Biochemist: The target is the GAIN-B domain of rat adhesion G protein-coupled receptor L3, and the binder is a nanobody.

Target sequence: DIVRENTDNIQLEVARLSTEGNLEDLKFPENTGHGSTIQLSANTLKQNGRNGEIRVAFVLYNNLGPYLSTENASMKLGTEAMSTNHSVIVNSPVITAAINKEFSNKVYLADPVVFTVKHIKQSEENFNPNCSFWSYSKRTMTGYWSTQGCRLLTTNKTHTTCSCNHLTNFAVLMAHVEVK

Starting nanobody: QVQLVESGGGLVQAGDSLRLSCAASGRTLSKYSMGWFRQALGKEREFVAVILAYFGNTYYTDSVKGRFTISRDNAKNTVYLQMNSLKPEDTAVYYCARDNGDSRRPITSPDGMDYWGQGTQVTVSS

Predicted structure:
């Protein structure tokens, strides 16, 4: 069973699947053509089944990125000469996959997830894409973007494809390599 | 340390087909993205094809799309490049490469790959 909801800010897909039959890899959203996607392997689905089934949710947040701080992300670019707080942006929707309602906690997987995100801002300057996830600690009430466990696979002017060995809230962060 | 050994190169005529193989030492190619790059005489090494870890998505440089196919056999720990409709412009040393996740560069760039084979020559005559 699959439930879909789409608004200007959110695309959502929720599925309940049997793990006791043939499972195929999942790709969300199924029919976007030119948008952002995320894929989970059948092996990942089978490994996380409970009572012969698995519950999967996919969420694409079109407008969440600007509300998530990039303060600490600039230090991962390996330069101390960044000129302003505006040197790093979240340049994609935030895309999420959750298994059995584990939306906010990092869930480690043996088979990586692969996601492709469409860039929000196109720049004629250099982009330096970073495959990132939002790391939030309830203990400290703080969050930051991290690249741990994620790998850049391909990038072009419109899309970036990444793999990560965990499920969390993903995006691509970009920075100018040139400082004003 | 991983060793990658290419084979299957040779001299062929334009229009012919050729299949390259890349045998990897160690375990489980399916956990790593693998690629083929080539270097013609006097030129820089360039991306040809890559196959992603796990899902097996493939990407090709524009000049080989529709003619070349990358594939892998996980049981044999081997990656293949099927090259059809070969042209003289395809003449180059072909290198197998593996992404180990250490680079911040895309896997379609030579700088994005961590391990390289020694290469196999492909020569396409008119």
């Amino acid at each position: 069973d699959i439930v879909r909801e789409n608004t200007d800010n959110i695309q959502l897909e929720v599925a309940r699947l049997s793990t006791e039959g043939n499972l195929e890899d999942l790709k969300f959203p199924e029919n976007t053509g030119h948008g952002s996607t995320i894929q989970l392997s059948a092996n990942t689905l089978k490994q996380n089944g409970r009572n012969g089934e698995i519950r999967v949710a996919f969420v694409l947040y079109n407008n969440l990125g600007p509300y998530l701080s990039t303060e600490n992300a600039s230090m991962k670019l390996g330069t101390e000469a960044m000129s302003t707080n505006h040197s790093v942006i979240v340049n994609s929707p935030v895309i999420t996959a959750a298994i059995n309602k584990e939306f906010s906690n990092k869930v480690y997987l043996a088979d990586p997830v692969v996601f492709t995100v469409k860039h929000i801002k196109q720049s004629e300057e250099n982009f330096n894409p970073n495959c990132s996830f939002w790391s939030y600690s309830k203990r400290t009430m703080t969050g930051y973007w991290s690249t741990q466990g994620c790998r850049l696979l391909t990038t072009n002017k419109t899309h970036t494809t990444c793999s990560c060995n965990h499920l969390t809230n993903f995006a691509v962060l970009m920075a100018h390599v040139e400082v004003k | 340390q991983v060793q990658l050994v290419e084979s299957g190169g040779g001299l062929v005529q334009a229009g012919d087909s050729l299949r390259l193989s890349c045998a990897a030492s160690g375990r489980t190619l399916s956990k790593y993205s693998m690629g083929w790059f080539r270097q013609a005489l006097g030129k820089e090494r360039e991306f040809v094809a890559v196959i992603l870890a796990y899902f097996g998505n493939t990407y090709y440089t524009d000049s080989v799309k529709g003619r070349f196919t990358i594939s892998r056999d996980n049981a044999k720990n081997t990656v293949y490049l099927q090259m059809n409709s070969l042209k003289p412009e395809d003449t180059a040393v072909y290198y197998c490469a593996r992404d180990n996740g250490d680079s911040r560069r895309p896997i379609t760039s030579p700088d994005g790959m961590d391990y390289w084979g020694q290469g196999t020559q492909v020569t396409v005559s008119s």

What is the site like?

Structural biologist: It spans strands and neighboring loops, met by the nanobody's CDR2 and CDR3. Numbering is sequential, following no antibody scheme. All structures and outcomes here are computed, with no experiment to confirm them.

Biochemist: What do the nanobody mutations F55L and G101R do?

Structural biologist: Phe55 in CDR2 rests on a target patch of Asp25, Gln39, Leu40, Ser41 and Val114, while Gly101 in CDR3 grazes target Arg151. The pair is predicted to weaken binding, so the start remains the incumbent. No reliable pose emerges; a new arginine might repel Arg151.

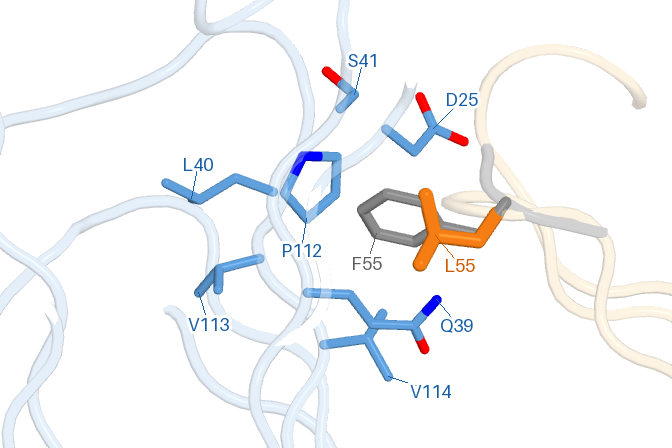
F55L near target Gln39, Leu40 and Val114, with the old side chain gray, the new orange and target residues blue. Each close-up shows one of several predicted models, with close polar atoms joined by dashes; a bond that most other predictions lack is treated as absent in the text.

Biochemist: And F55Y with G101P?

Structural biologist: These replace the same patch-covering phenylalanine and glycine. The variant is expected to be a stronger binder and becomes the incumbent. Tyr55 keeps the packing and hydrogen-bonds to the target backbone at Gln39, Ser41 and Pro112. Pro101 still only grazes Arg151 but may stiffen CDR3, so either mutation could contribute.

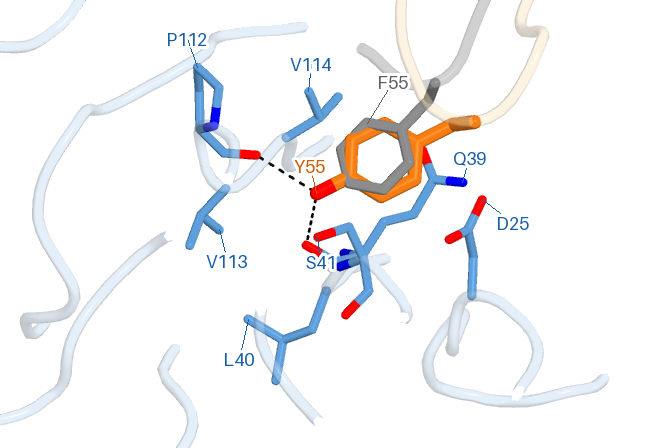
F55Y near target Gln39, Ser41 and Pro112.

Biochemist: What about L52P, Y55E and N57E?

Structural biologist: In CDR2, Leu52 lies against target Leu153, Tyr55 covers the patch, and Asn57 hydrogen-bonds to target Gln39. Together the mutations are predicted to boost binding, and all carry forward. Pro52 and Glu57 make no lasting contact, and Glu55 merely brushes target Asp111. However, the pose shifts: binder Arg104 gains hydrogen bonds to target Thr147 and the Lys76 backbone, and binder Ile107 pairs backbones with target Leu152. Better CDR3 seating may outweigh the losses.

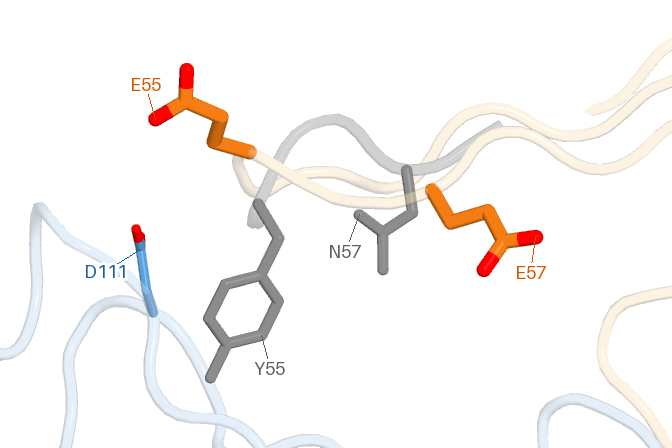
Y55E and N57E with target Asp111.

Biochemist: How about R104G and T108L?

Structural biologist: Arg104 lies on target Leu77 and hydrogen-bonds to Asn130, Thr147 and the backbone of Lys76 and Leu77. Thr108 skims target Leu153. This variant is expected to be a much weaker binder. Its pose is uncertain, plausibly because glycine has no side chain to supply those bonds.

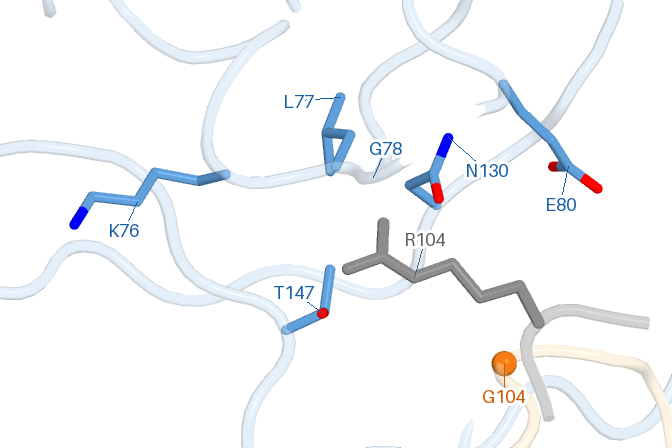
R104G near target Lys76, Leu77, Asn130 and Thr147.

Biochemist: What happens with S103F and I107P?

Structural biologist: Ser103's backbone bonds to target Arg151. Ile107 sits against target Arg151 and Leu153 and pairs backbones with Leu152 and Leu153. Binding is predicted to diminish sharply, without a dependable pose. Proline lacks an amide hydrogen, which could break that pairing.

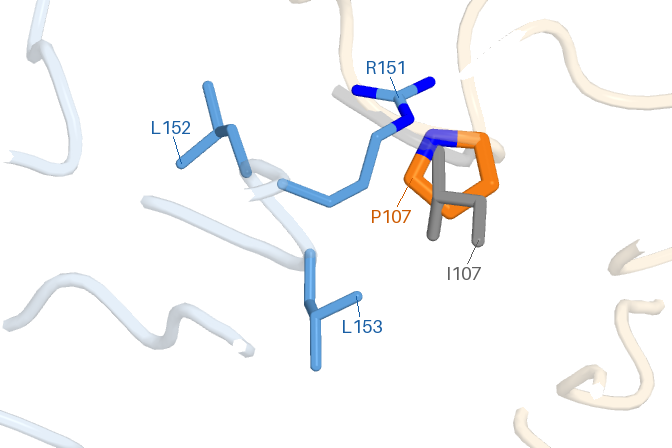
I107P near target Arg151, Leu152 and Leu153.

Biochemist: And I107V with D111R?

Structural biologist: Ile107 holds that target strand, while the binder's Asp111 has no stable contact. The pair is predicted to weaken binding greatly, and placement becomes unclear. Valine may cover Leu153 less well, or the charge reversal may disturb CDR3.

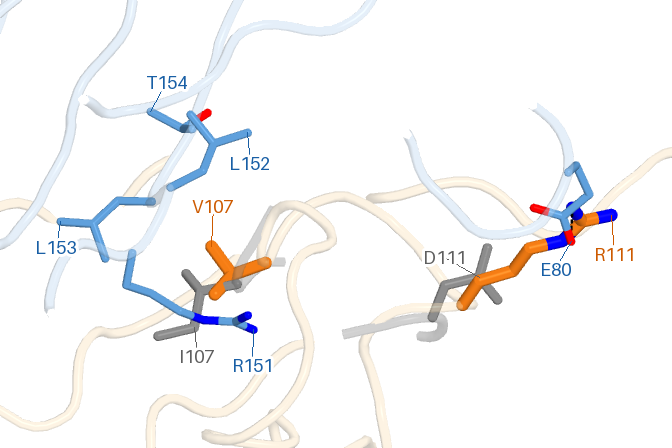
I107V and D111R with target Glu80, Arg151 and Leu153.

Biochemist: What of Y59S, R104K and I107L?

Structural biologist: Tyr59 leans on target Leu153 and Thr154, Arg104 bonds into the target's loops, and Ile107 lies along the strand. A far weaker binder is expected, with no trustworthy pose. Serine removes a ring, lysine keeps the charge without arginine's bonding geometry, and leucine branches differently; any could matter.

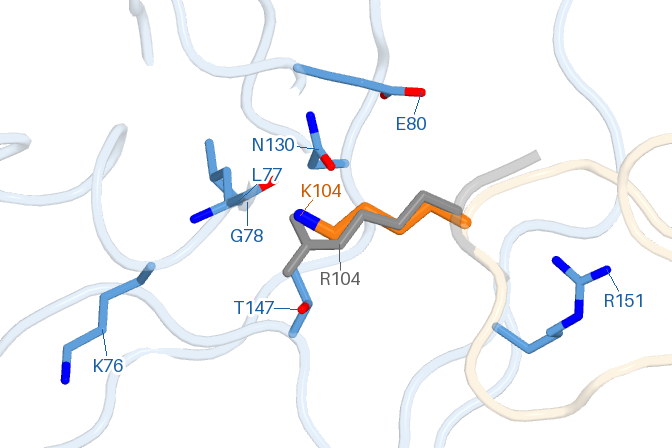
R104K near target Leu77, Asn130 and Thr147.

Biochemist: How do Y54F and R104V fare?

Structural biologist: Tyr54 rests on target Asp111 and Pro112, and Arg104 reaches target Lys76 and Leu77. They are predicted to diminish binding severely, leaving the pose unresolved. Phenylalanine keeps the ring, so I suspect the short, nonpolar valine more.

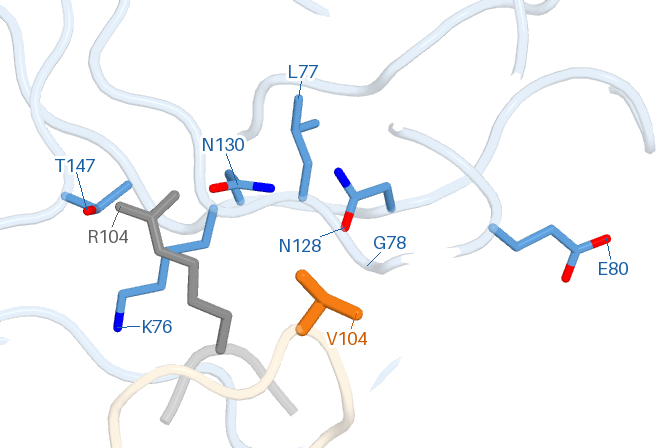
R104V near target Lys76, Leu77 and Thr147.

Biochemist: And Y54M, S103R and I107L?

Structural biologist: The old residues touch the target at Asp111 and Pro112, at Arg151, and along the Leu153 strand, respectively. The variant is expected to be a much weaker binder and finds no convincing pose. Methionine loses the flat ring, and Arg103 may repel target Arg151.

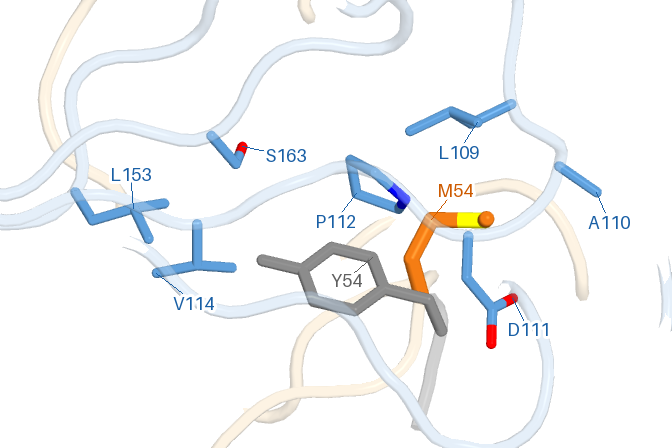
Y54M near target Asp111 and Pro112.

Biochemist: What about P101L with I107P?

Structural biologist: Pro101 grazes target Cys150 and Arg151, and Ile107 pairs with the strand. Binding is predicted to weaken substantially, with no settled pose. Both variants containing Pro107 fare similarly, consistent with disrupted backbone pairing.

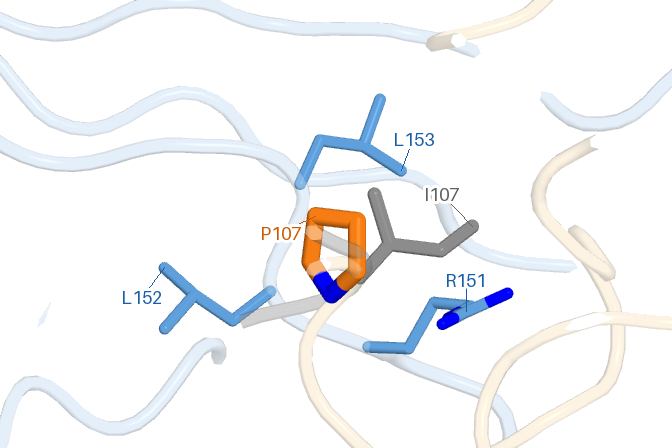
I107P beside target Leu152 and Leu153.

Biochemist: How about E55R, Y59A and P101E?

Structural biologist: Glu55 brushes target Asp111, Tyr59 lies over target Leu153 and Thr154, and Pro101 skims target Cys150 and Arg151. The set is predicted to diminish binding greatly. Without a reliable pose, lost ring packing and a looser CDR3 are only guesses.

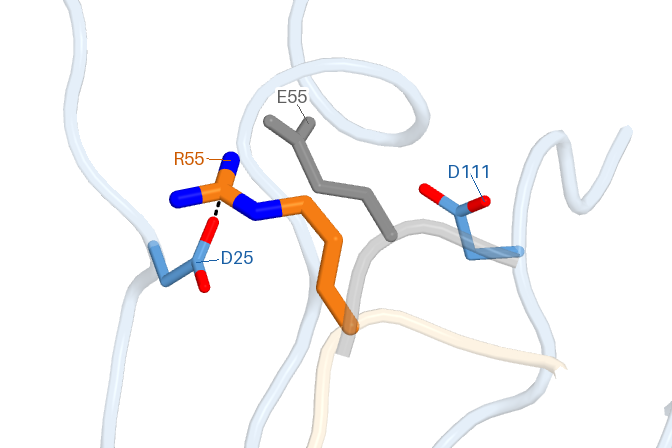
E55R with target Asp25 and Asp111.

Biochemist: And R105W with T108W?

Structural biologist: Arg105 bonds to target Arg151 through its backbone, and Thr108 just reaches target Leu153. This is expected to be a far weaker binder, with uncertain placement. The bulky indoles may crowd the strand.

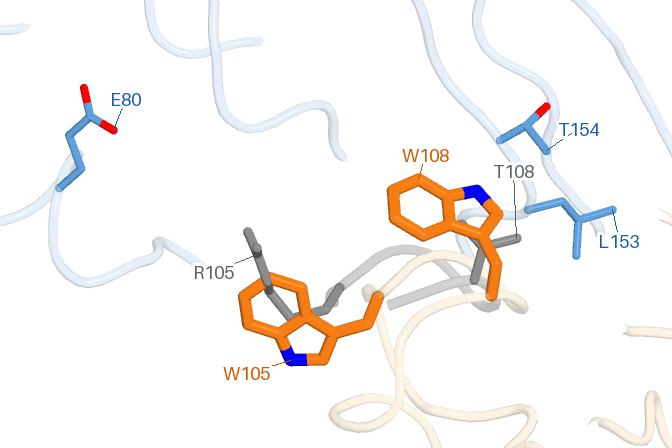
R105W and T108W with target Glu80, Leu153 and Thr154.

Biochemist: What do E55L and R105Y do?

Structural biologist: Glu55 only skims target Asp111, and Arg105 makes that backbone bond. The pair is predicted to strengthen binding, giving a new incumbent. Leu55 covers the original patch, and Tyr105 keeps the bond. Binder Asp102, Arg104 and Gly112 gain hydrogen bonds to target Lys76, Asn128 and Arg151, respectively. Arg104 gives up its bonds to Lys76 and Thr147, and Ile107 its pairing with Leu152.

Leucine probably suits target Leu40 and Val114 better than glutamate, though Tyr105 may share the credit. The earlier setback with Leu55 could reflect Arg101 or the different background.

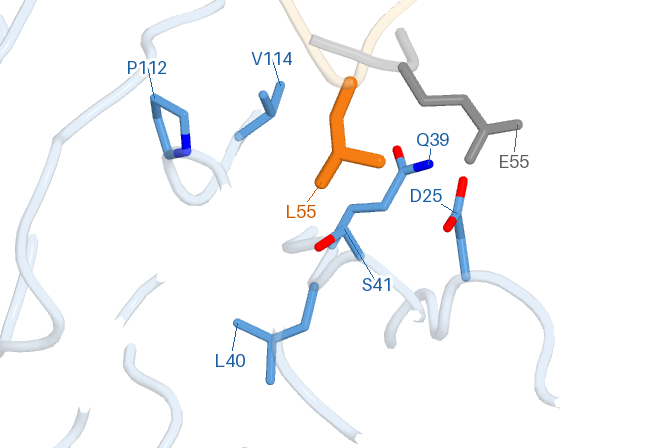
E55L near target Gln39, Leu40 and Val114.

Biochemist: What about E57N, T108A and S109T?

Structural biologist: Glu57 and Ser109 lack lasting contacts, and Thr108 grazes target Leu153 and Thr154. They are predicted to weaken binding, so the incumbent stays. Asn57 bonds to target Gln39, Ala108 pairs with Leu153 and touches Thr154, and Thr109 stays free. Binder Phe47, Tyr54 and Tyr59 add packing, but Leu55 leaves target Leu40, and Asp102 and Arg104 lose contacts with target Lys76. Those losses may dominate.

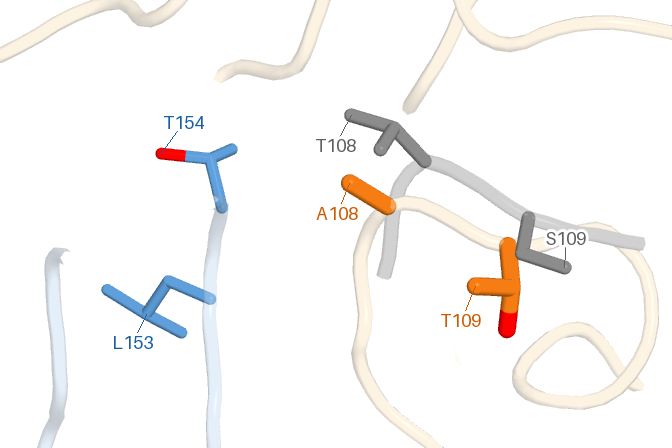
T108A and S109T with target Leu153 and Thr154.

Biochemist: And E57N with G112P?

Structural biologist: Glu57 is unengaged, while the binder's Gly112 bonds through its backbone to target Arg151. A weaker binder is expected. Asn57 finds no partner, Pro112 only grazes Arg151, binder Asn100 loses its bond there, and Leu55 slips off target Gln39 and Leu40. Proline may distort the loop around Arg151.

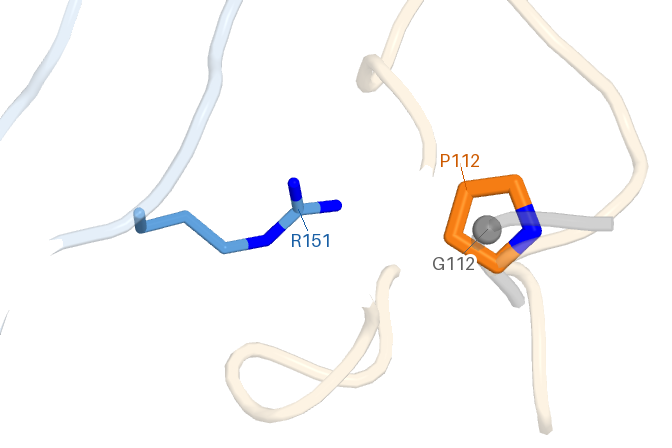
G112P near target Arg151.

Biochemist: How do Y54I and D99I fare?

Structural biologist: Tyr54 covers target Asp111 and Pro112, and Asp99 forms a salt bridge with target Arg151. Binding is predicted to diminish steeply, with no credible pose. Isoleucine can supply neither the ring nor the charge, which probably explains it.

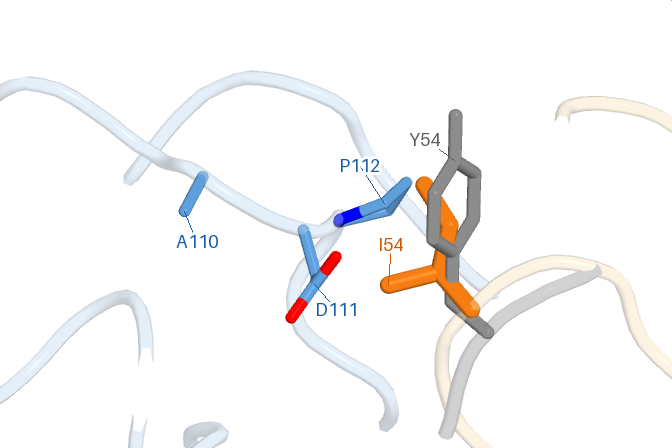
Y54I near target Ala110, Asp111 and Pro112.

Biochemist: Which design comes out best?

Structural biologist: The one carrying L52P, F55L, N57E, G101P and R105Y. It is expected to be a much stronger binder than the start, although its modelled interface is only moderately confident.

Final nanobody: QVQLVESGGGLVQAGDSLRLSCAASGRTLSKYSMGWFRQALGKEREFVAVIPAYLGETYYTDSVKGRFTISRDNAKNTVYLQMNSLKPEDTAVYYCARDNPDSRYPITSPDGMDYWGQGTQVTVSS

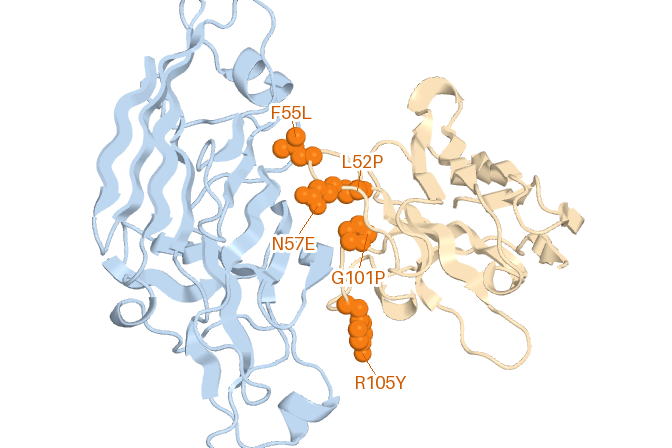
The final complex, with the target pale blue, the binder pale orange and side chains differing from the start as orange spheres.

Biochemist: So what does this target want?

Structural biologist: The predictions favor a CDR3 that surrounds target Arg151 with Asp99's negative charge and backbone bonds from positions 100, 103, 105 and 112. Binder Pro106 and Ile107 supply nonpolar packing on target Leu152 and Leu153, with Ile107 also pairing backbones. Arg104 offers a long, hydrogen-bonding side chain to the target's Lys76 loop and Asn128.

In CDR2, they favor tyrosines at 54 and 59, against target Pro112 and Thr154. Position 55 is more tolerant, with leucine covering target Leu40 and Val114 in the best design.

They disfavor replacing Arg104 or Ile107 even conservatively, losing those tyrosines or Asp99, placing proline at 107 or 112, and adding bulk at 103 or 108. Every variant combines mutations, so each preference remains an inference.